The target is small ribosomal subunit protein bS20, from environmental samples: MRQAAKANAANRSTRSAIRTSLGMVRKAKTKEEALKEVPRLYRMLDQAAAKRRAGFNKNRASNYKSKVGKLLNKLSVQA

Our starting binder is a minibinder of 84 residues: MFNELYDIADSAQKEADKIISVLYKIISYLAKHSSKDSKKLIRRLEKRLDKFDEFTEDLFELINDVVDEMKMEELSKEQKKNNQ

Backbone model:
Amino acid sequence: MRQAAKANAANRSTRSAIRTSLGMVRKAKTKEEALKEVPRLYRMLDQAAAKRRAGFNKNRASNYKSKVGKLLNKLSVQA
Amino acid sequence: MFNELYDIADSAQKEADKIISVLYKIISYLAKHSSKDSKKLIRRLEKRLDKFDEFTEDLFELINDVVDEMKMEELSKEQKKNNQ
């Protein structure tokens, strides 16, 4: 079996997990709701960047975190 | 609603992922059962699929970026109204 096929399957699984977590953040109604998921999302981004998995590097992980930060700043605080 | 757009894009990406996954399984089968003469062609096919996988991921991320910008613009309008 080719090594590239195994690496691709792992890369696709990693991308799917990140996408699911990011979707939860994107669909959150309040900052508090989004913040419940952020630690898990950021952990996955950091791990993917460190292993260079799924086409990730430090720049791509930083870009995703920047997008999340912008969304968080626009969300209302549960008051 | 922006959540509907996110959901539509996610659904479309899941279907694309299924197609790509099946194509990788086809390539794996061909590699196991191919002659030596066919191995170069199978390698070319795999490289094409790798590029398609990468392109598809980038396309959907761009779609989500557009929806993100639209949502952030709408939230900014609501904040300005609340401050006035």

The site is mostly helical and rich in positive charge. At one end, the target presents R2, N8, R12 and R15. Further along come its R19, R26, K27, R60, Y64 and K67, and then a patch where its L71 lies among K70 and K74. The binder lays two helices along this surface, meeting many of the basic side chains with aspartate or glutamate.

None of these binders has been made or tested, so every structure and outcome is computed. Each mutant is built on the best design so far, which I call the parent, and is compared with it. Edits always refer to binder positions.

We begin with D68E, whose predicted effect on binding is unfavorable. On helix 2, the binder's D68 forms a salt bridge with target R26. Glutamate keeps that bridge and reaches target L71, but farther along the helix, contacts with target K70 and K74 disappear. The extra methylene may nudge this end of the binder out of place. We keep aspartate.

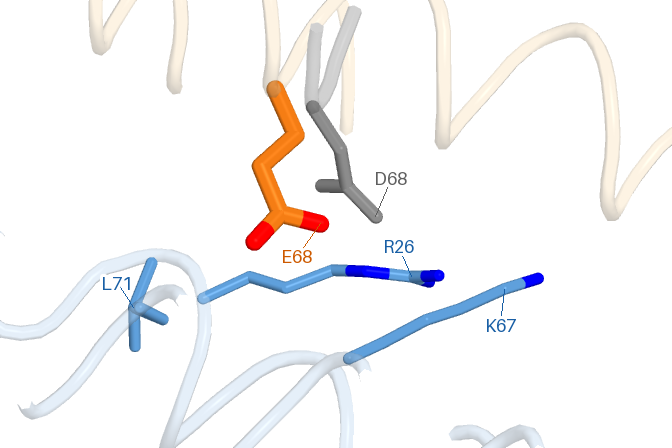
D68E is shown with the old side chain in gray, the new one in orange, and target R26, K67 and L71 in blue. Only one of the repeated predictions is pictured each time, with dashes for its possible hydrogen bonds; the text follows the consensus of the predictions, so the two can differ.

With D7E, I20S and D53N, engagement with the target is predicted to fade. Position 7 still pairs with target K27, while position 20 trades packing against target R12 for a hydrogen bond to target N8. Neutralizing position 53 removes salt bridges to target R12 and R15. I suspect that loss, although the edits can't be separated.

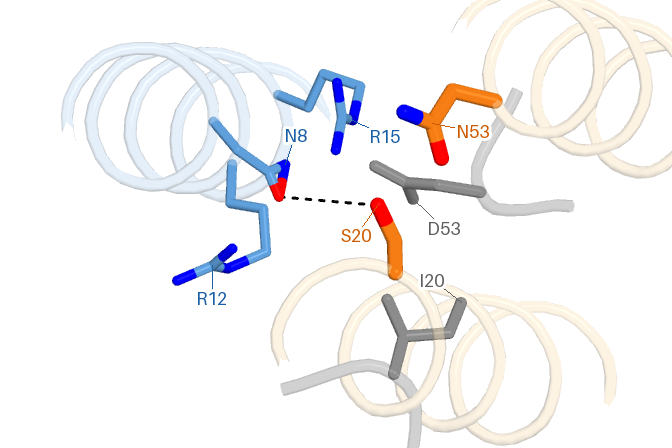
D53N and I20S appear beside target N8, R12 and R15.

If the binder acquires D53N, D65E and L75M, the complex is expected to be less stable. The binder's E65 retains the bridge to target K67, and its M75 rests against target K74 and Q78. Asparagine at 53 again gives up both arginine bridges, which makes it the likeliest cause.

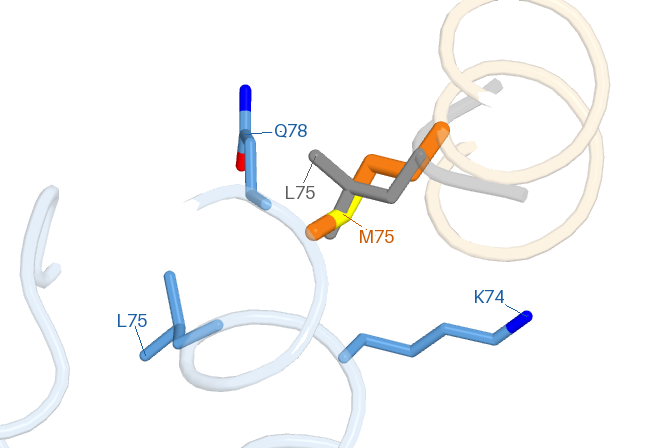
The binder's L75M appears with the target's K74, L75 and Q78.

In the modelled complex, the mutant with D53H, E57Q and L75F binds far less favorably than the parent. It has no reliable pose, so I can only describe what is removed: two acids that paired with target R15, one also with target R12, and a leucine against target K74. Losing that much negative charge is plausibly costly.

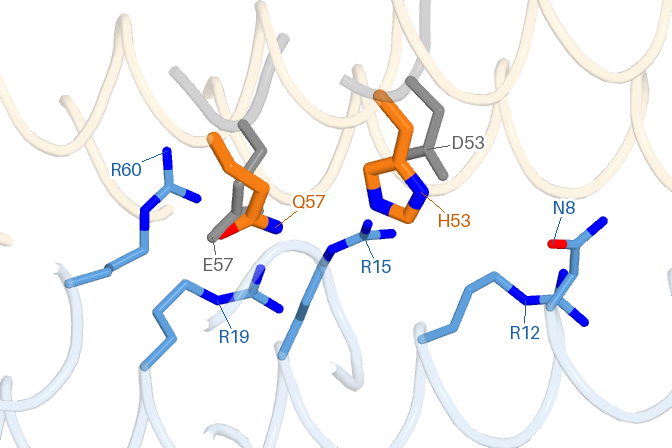
E57Q and D53H are shown near target R12, R15 and R19.

If I had to sum up the prediction for M72I in a word, it would be better. Both side chains lie against target K70, L71 and K74, so the contacts don't explain the gain. Isoleucine is branched and less flexible, and may pay less to settle against a leucine and the hydrocarbon stems of two lysines. We carry M72I forward.

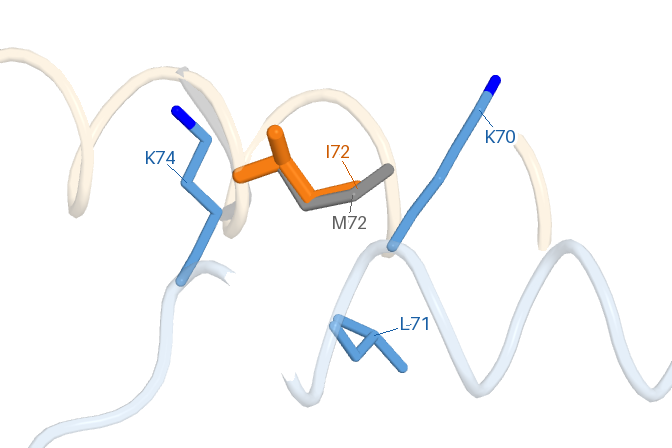
M72I faces target K70, L71 and K74.

Set A16V against this new parent, and predicted binding is about equivalent. Neither alanine nor valine at this helix 1 position keeps in contact with the target, so the added bulk presumably has nothing to work on. Alanine stays.

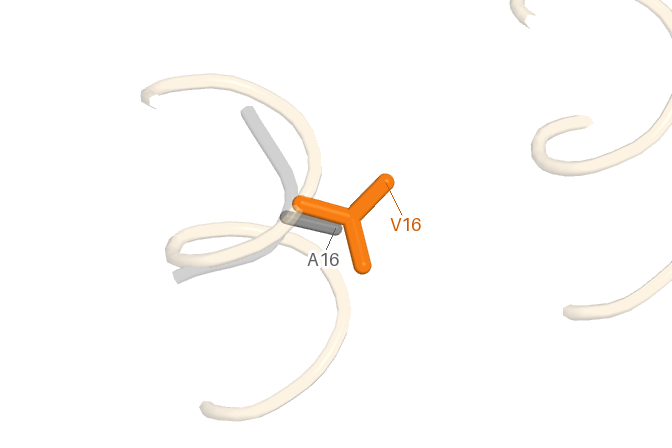
A16V is shown with no target residue near enough to draw.

For S28D, E54L and L59K, the predicted effect on binding is strongly favorable. None of the old side chains had a lasting target contact. Now the binder's D28, on helix 1, forms a salt bridge with target R2, and its L54, on helix 2, leans on target R15. Its K59 finds no partner. Nearby, the binder's S21 and Y24 engage target R12 and its A31 meets target R2, though a few other contacts lapse.

Notice that arginine offers both a charged tip for an acid and a stem for a hydrophobic side chain. Either use could contribute here. All three edits enter the parent.

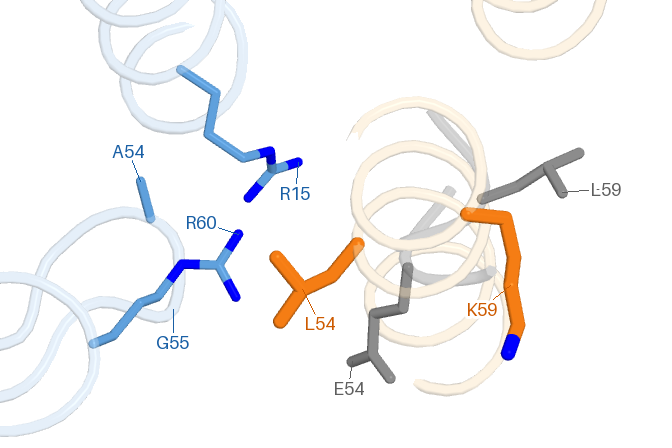
The binder's E54L and L59K appear with target R15, A54, G55 and R60.

With S76D, predicted engagement remains steady. Late in helix 2, a hydrogen bond to target K74 becomes a salt bridge with some packing. The new attraction may only repay the cost of pulling water away from the charges. We keep serine.

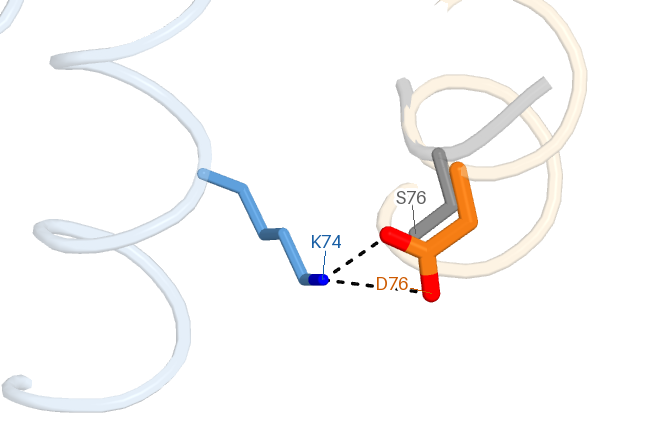
S76D sits beside target K74.

Give the binder Q13R, D53E and E57Y, and the complex is predicted to be much less stable. Position 13 still lies against target R19, but now brings a like charge. Glutamate at 53 preserves the bridges to target R12 and R15. Tyrosine at 57 keeps the packing on target R15 but forfeits the bridges to it and to target R19. Repulsion and lost attraction around one arginine probably add up.

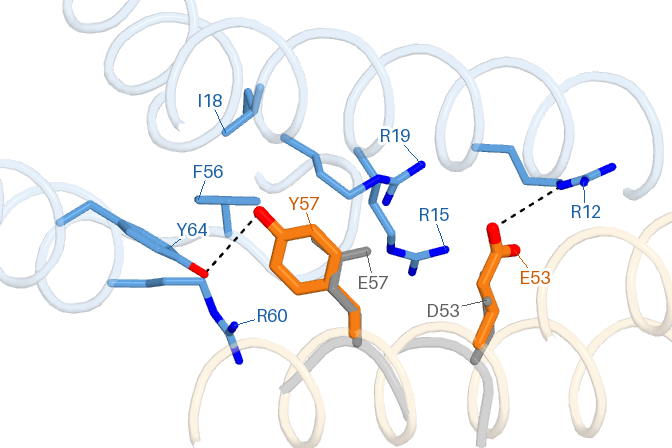
E57Y and D53E are shown with target residues including R12, R15 and R19.

In the computed complex, the mutant with N3T, D17L and D50N binds more favorably than the parent. Threonine at 3 stays against target K27 but drops a hydrogen bond to its backbone. Leucine at 17 keeps a backbone hydrogen bond with target R12 and loses the bridge to target R19. Position 50, which only grazed target N8, now hydrogen bonds to it, a natural pairing of two amides.

Elsewhere, the binder gains contacts with target G55 and A28, while its E57 loses the bridge to target R15. I can't credit a single edit, but apparently some acids are dispensable. This mutant becomes the parent.

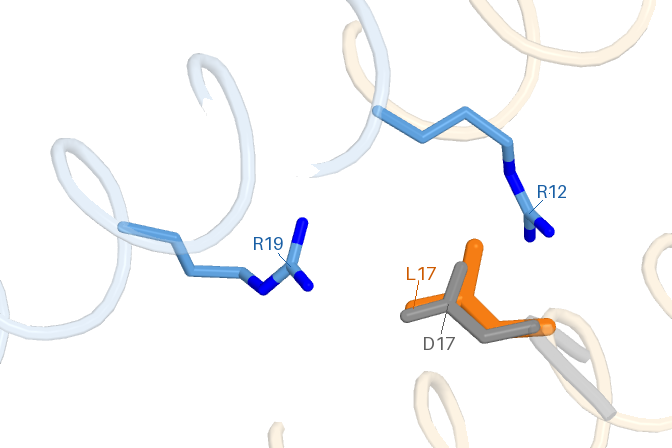
D17L appears with target R12 and R19.

My summary of the prediction for I27F, D28Y and E57N is much worse. No dependable pose emerges. In the parent, position 27 only brushes target R2, while the acids at 28 and 57 pair with target R2 and R19, respectively. Removing both charges while adding two aromatic rings could spoil both attraction and fit.

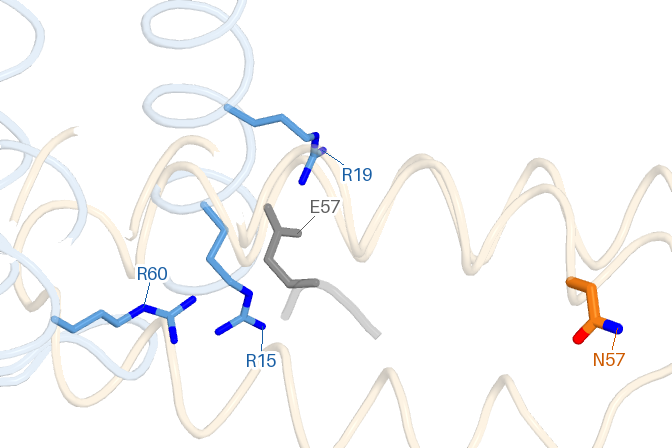
E57N is laid onto the parent's pose beside target R15, R19 and R60.

Against the parent, the mutant with N50R, E61D and D68A is predicted to bind more weakly. Arginine at 50 still hydrogen bonds to target N8. The shorter acid at 61 keeps its bridges to target R26 and K67 but leaves target Y64. Alanine at 68 loses the bridge to target R26 and the packing on target L71. Early helix 1 also sheds contacts with target K27, so the cost may be spread out.

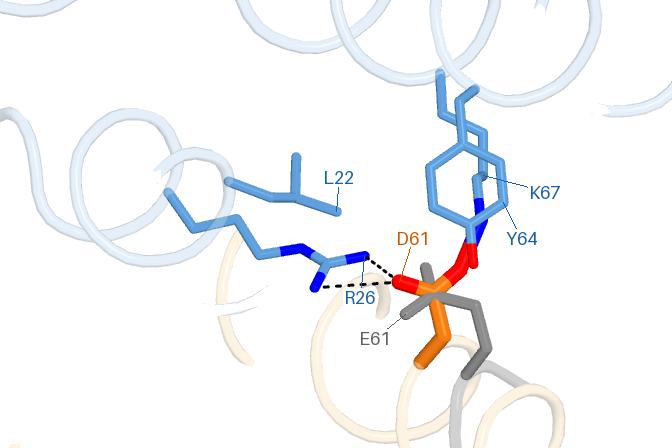
E61D is shown among target L22, R26, Y64 and K67.

The computed effect of E46D, E61L and L75F on binding is strongly unfavorable, and the binder can't be placed with confidence. The parent's E46 reaches target R2 and N8, its E61 bridges target R26 and K67, and its L75 touches target K74. Leucine at 61 cannot replace those charge pairs, though the shorter acid or the bulkier ring may hurt too.

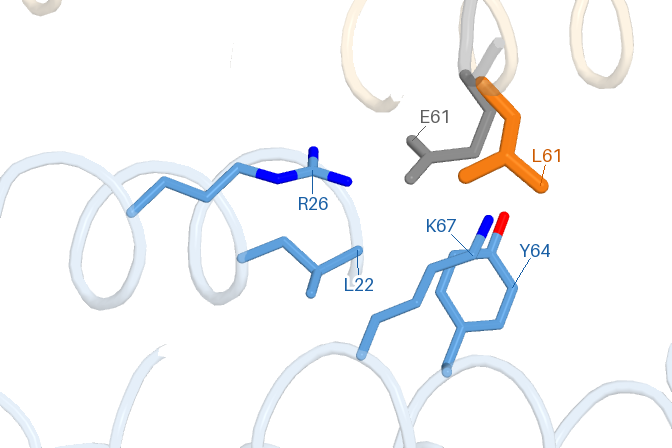
E61L appears with target L22, R26, Y64 and K67.

With Y6F, E57D and N64Y, engagement is expected to fade sharply. Position 6 still lies against target R26 and K27, and position 64 against target R26. Aspartate at 57 keeps the bridge to target R19 and even adds one to target R60. These local contacts don't explain the drop. Helix 1, however, loses hydrogen bonds to target R12, suggesting that the binder has shifted.

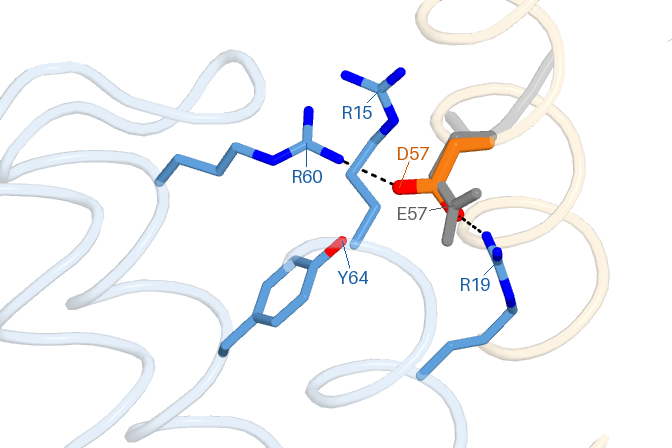
E57D is shown with target R15, R19, R60 and Y64.

Should the binder take on D7E, D68E and Q79I, the modelled complex becomes far less stable. Position 7 lets go of target K27, position 68 switches its bridge from target R26 to target K74, and position 79 loses its faint touch on target N73 and K74. Both acids keep their charge, so their reach may be what matters, as D68E alone suggests.

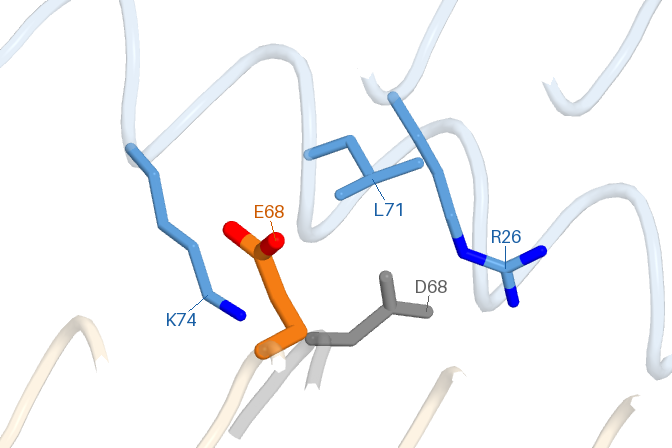
D68E appears with target R26, L71 and K74.

As modelled, the mutant with A31W, N64Y and D65M binds much less favorably than the parent. The larger side chains at 31 and 64 keep their partners, target R2 and R26. Methionine at 65 merely skims target K67, where aspartate bridged both it and target R26. Helix 1 loses contacts too. Missing charge and added bulk are both candidates.

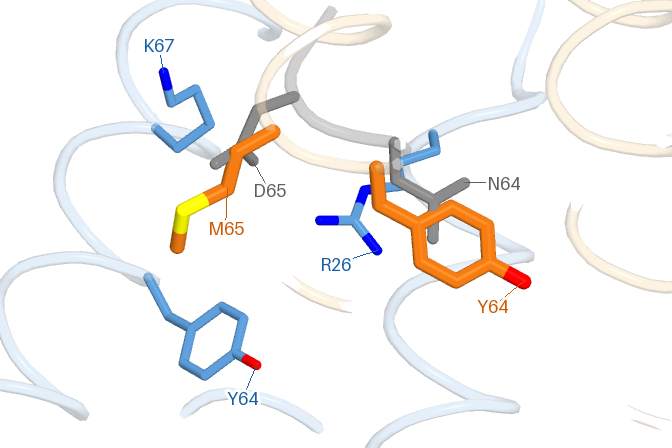
D65M and N64Y are shown near target R26, Y64 and K67.

For E61T, the prediction in brief is far worse. Threonine still touches target Y64, but it is short and neutral, and the bridges to target R26 and K67 are gone. The binder's D68 picks up target K67 without rescuing the result, and distant contacts with target R12 slip. Because this edit comes alone, we can assign the loss to position 61, whose glutamate probably helps hold the whole interface in register.

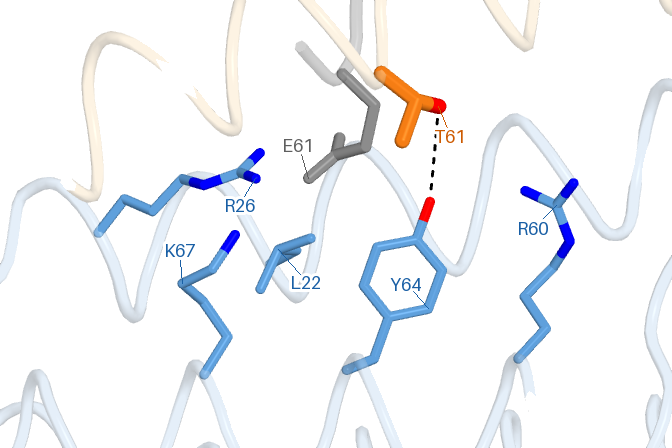
E61T appears with target residues including R26, Y64 and K67.

Compare Y6F, E61R and L75Y with the parent, and predicted binding is much weaker. There is no trustworthy pose to inspect. The parent's Y6 rests on target R26 and K27, and its L75 on target K74. The clearest suspect, though, is 61, where a positive charge replaces an acid that joined two positive target side chains.

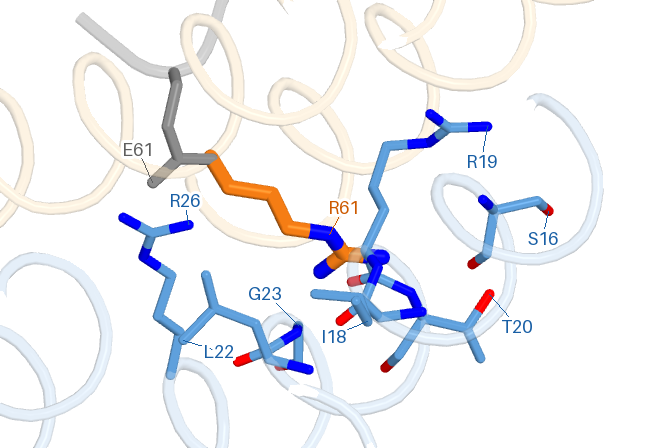
E61R is laid onto the parent's pose, with target residues including R19, L22 and R26.

For Y6R, E57K and I72L, the expected effect on binding is strongly unfavorable, and the pose is again unresolved. Arginine replaces a ring that lay against target R26 and K27, and lysine replaces the acid paired with target R19. Repulsion is a reasonable inference, while any effect of leucine beside target L71 is hidden by the other edits.

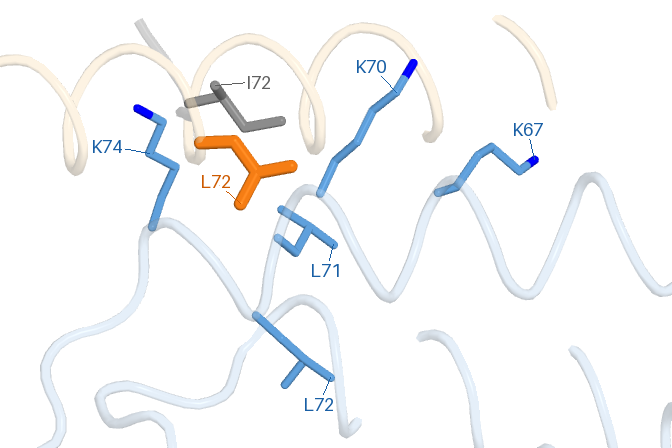
The binder's I72L is laid onto the parent's pose near target K70, L71 and K74.

The best design overall therefore carries N3T, D17L, S28D, D50N, E54L, L59K and M72I. It is predicted to bind far better than the start, with a confidently modelled interface.

Here is its sequence: MFTELYDIADSAQKEALKIISVLYKIIDYLAKHSSKDSKKLIRRLEKRLNKFDLFTEDKFELINDVVDEMKIEELSKEQKKNNQ

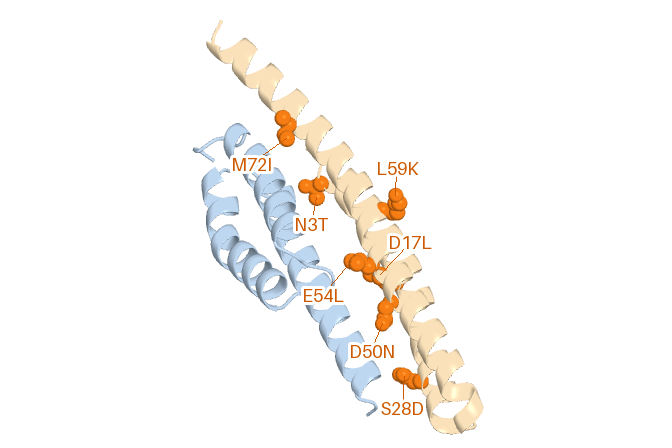
The whole final complex shows the target in pale blue and the binder in pale orange, with side chains that differ from the start as orange spheres.

So what does this target want? The predictions favor a row of acids along binder helix 2. The firmest case is glutamate at 61, bridging target R26 and K67 while resting on target Y64. At 68, aspartate is preferred to glutamate. The binder's D53, facing target R12 and R15, its E57, facing target R19, and its D65, facing target R26 and K67, also look worth keeping, although that evidence comes from combined edits.

Around those acids, the predictions favor isoleucine over methionine at 72, against target K70, L71 and K74. As parts of larger changes, they also favor an acid at 28 for target R2, an amide at 50 for target N8, and leucines at 17 and 54. They discourage placing positive charge opposite the target's basic residues, neutralizing the central acids, and treating aspartate and glutamate as interchangeable. Mutants with extra aromatic rings also fare poorly, though those edits never come alone. Above all, the predictions favor acids of a length that suits the particular target arginine or lysine they face.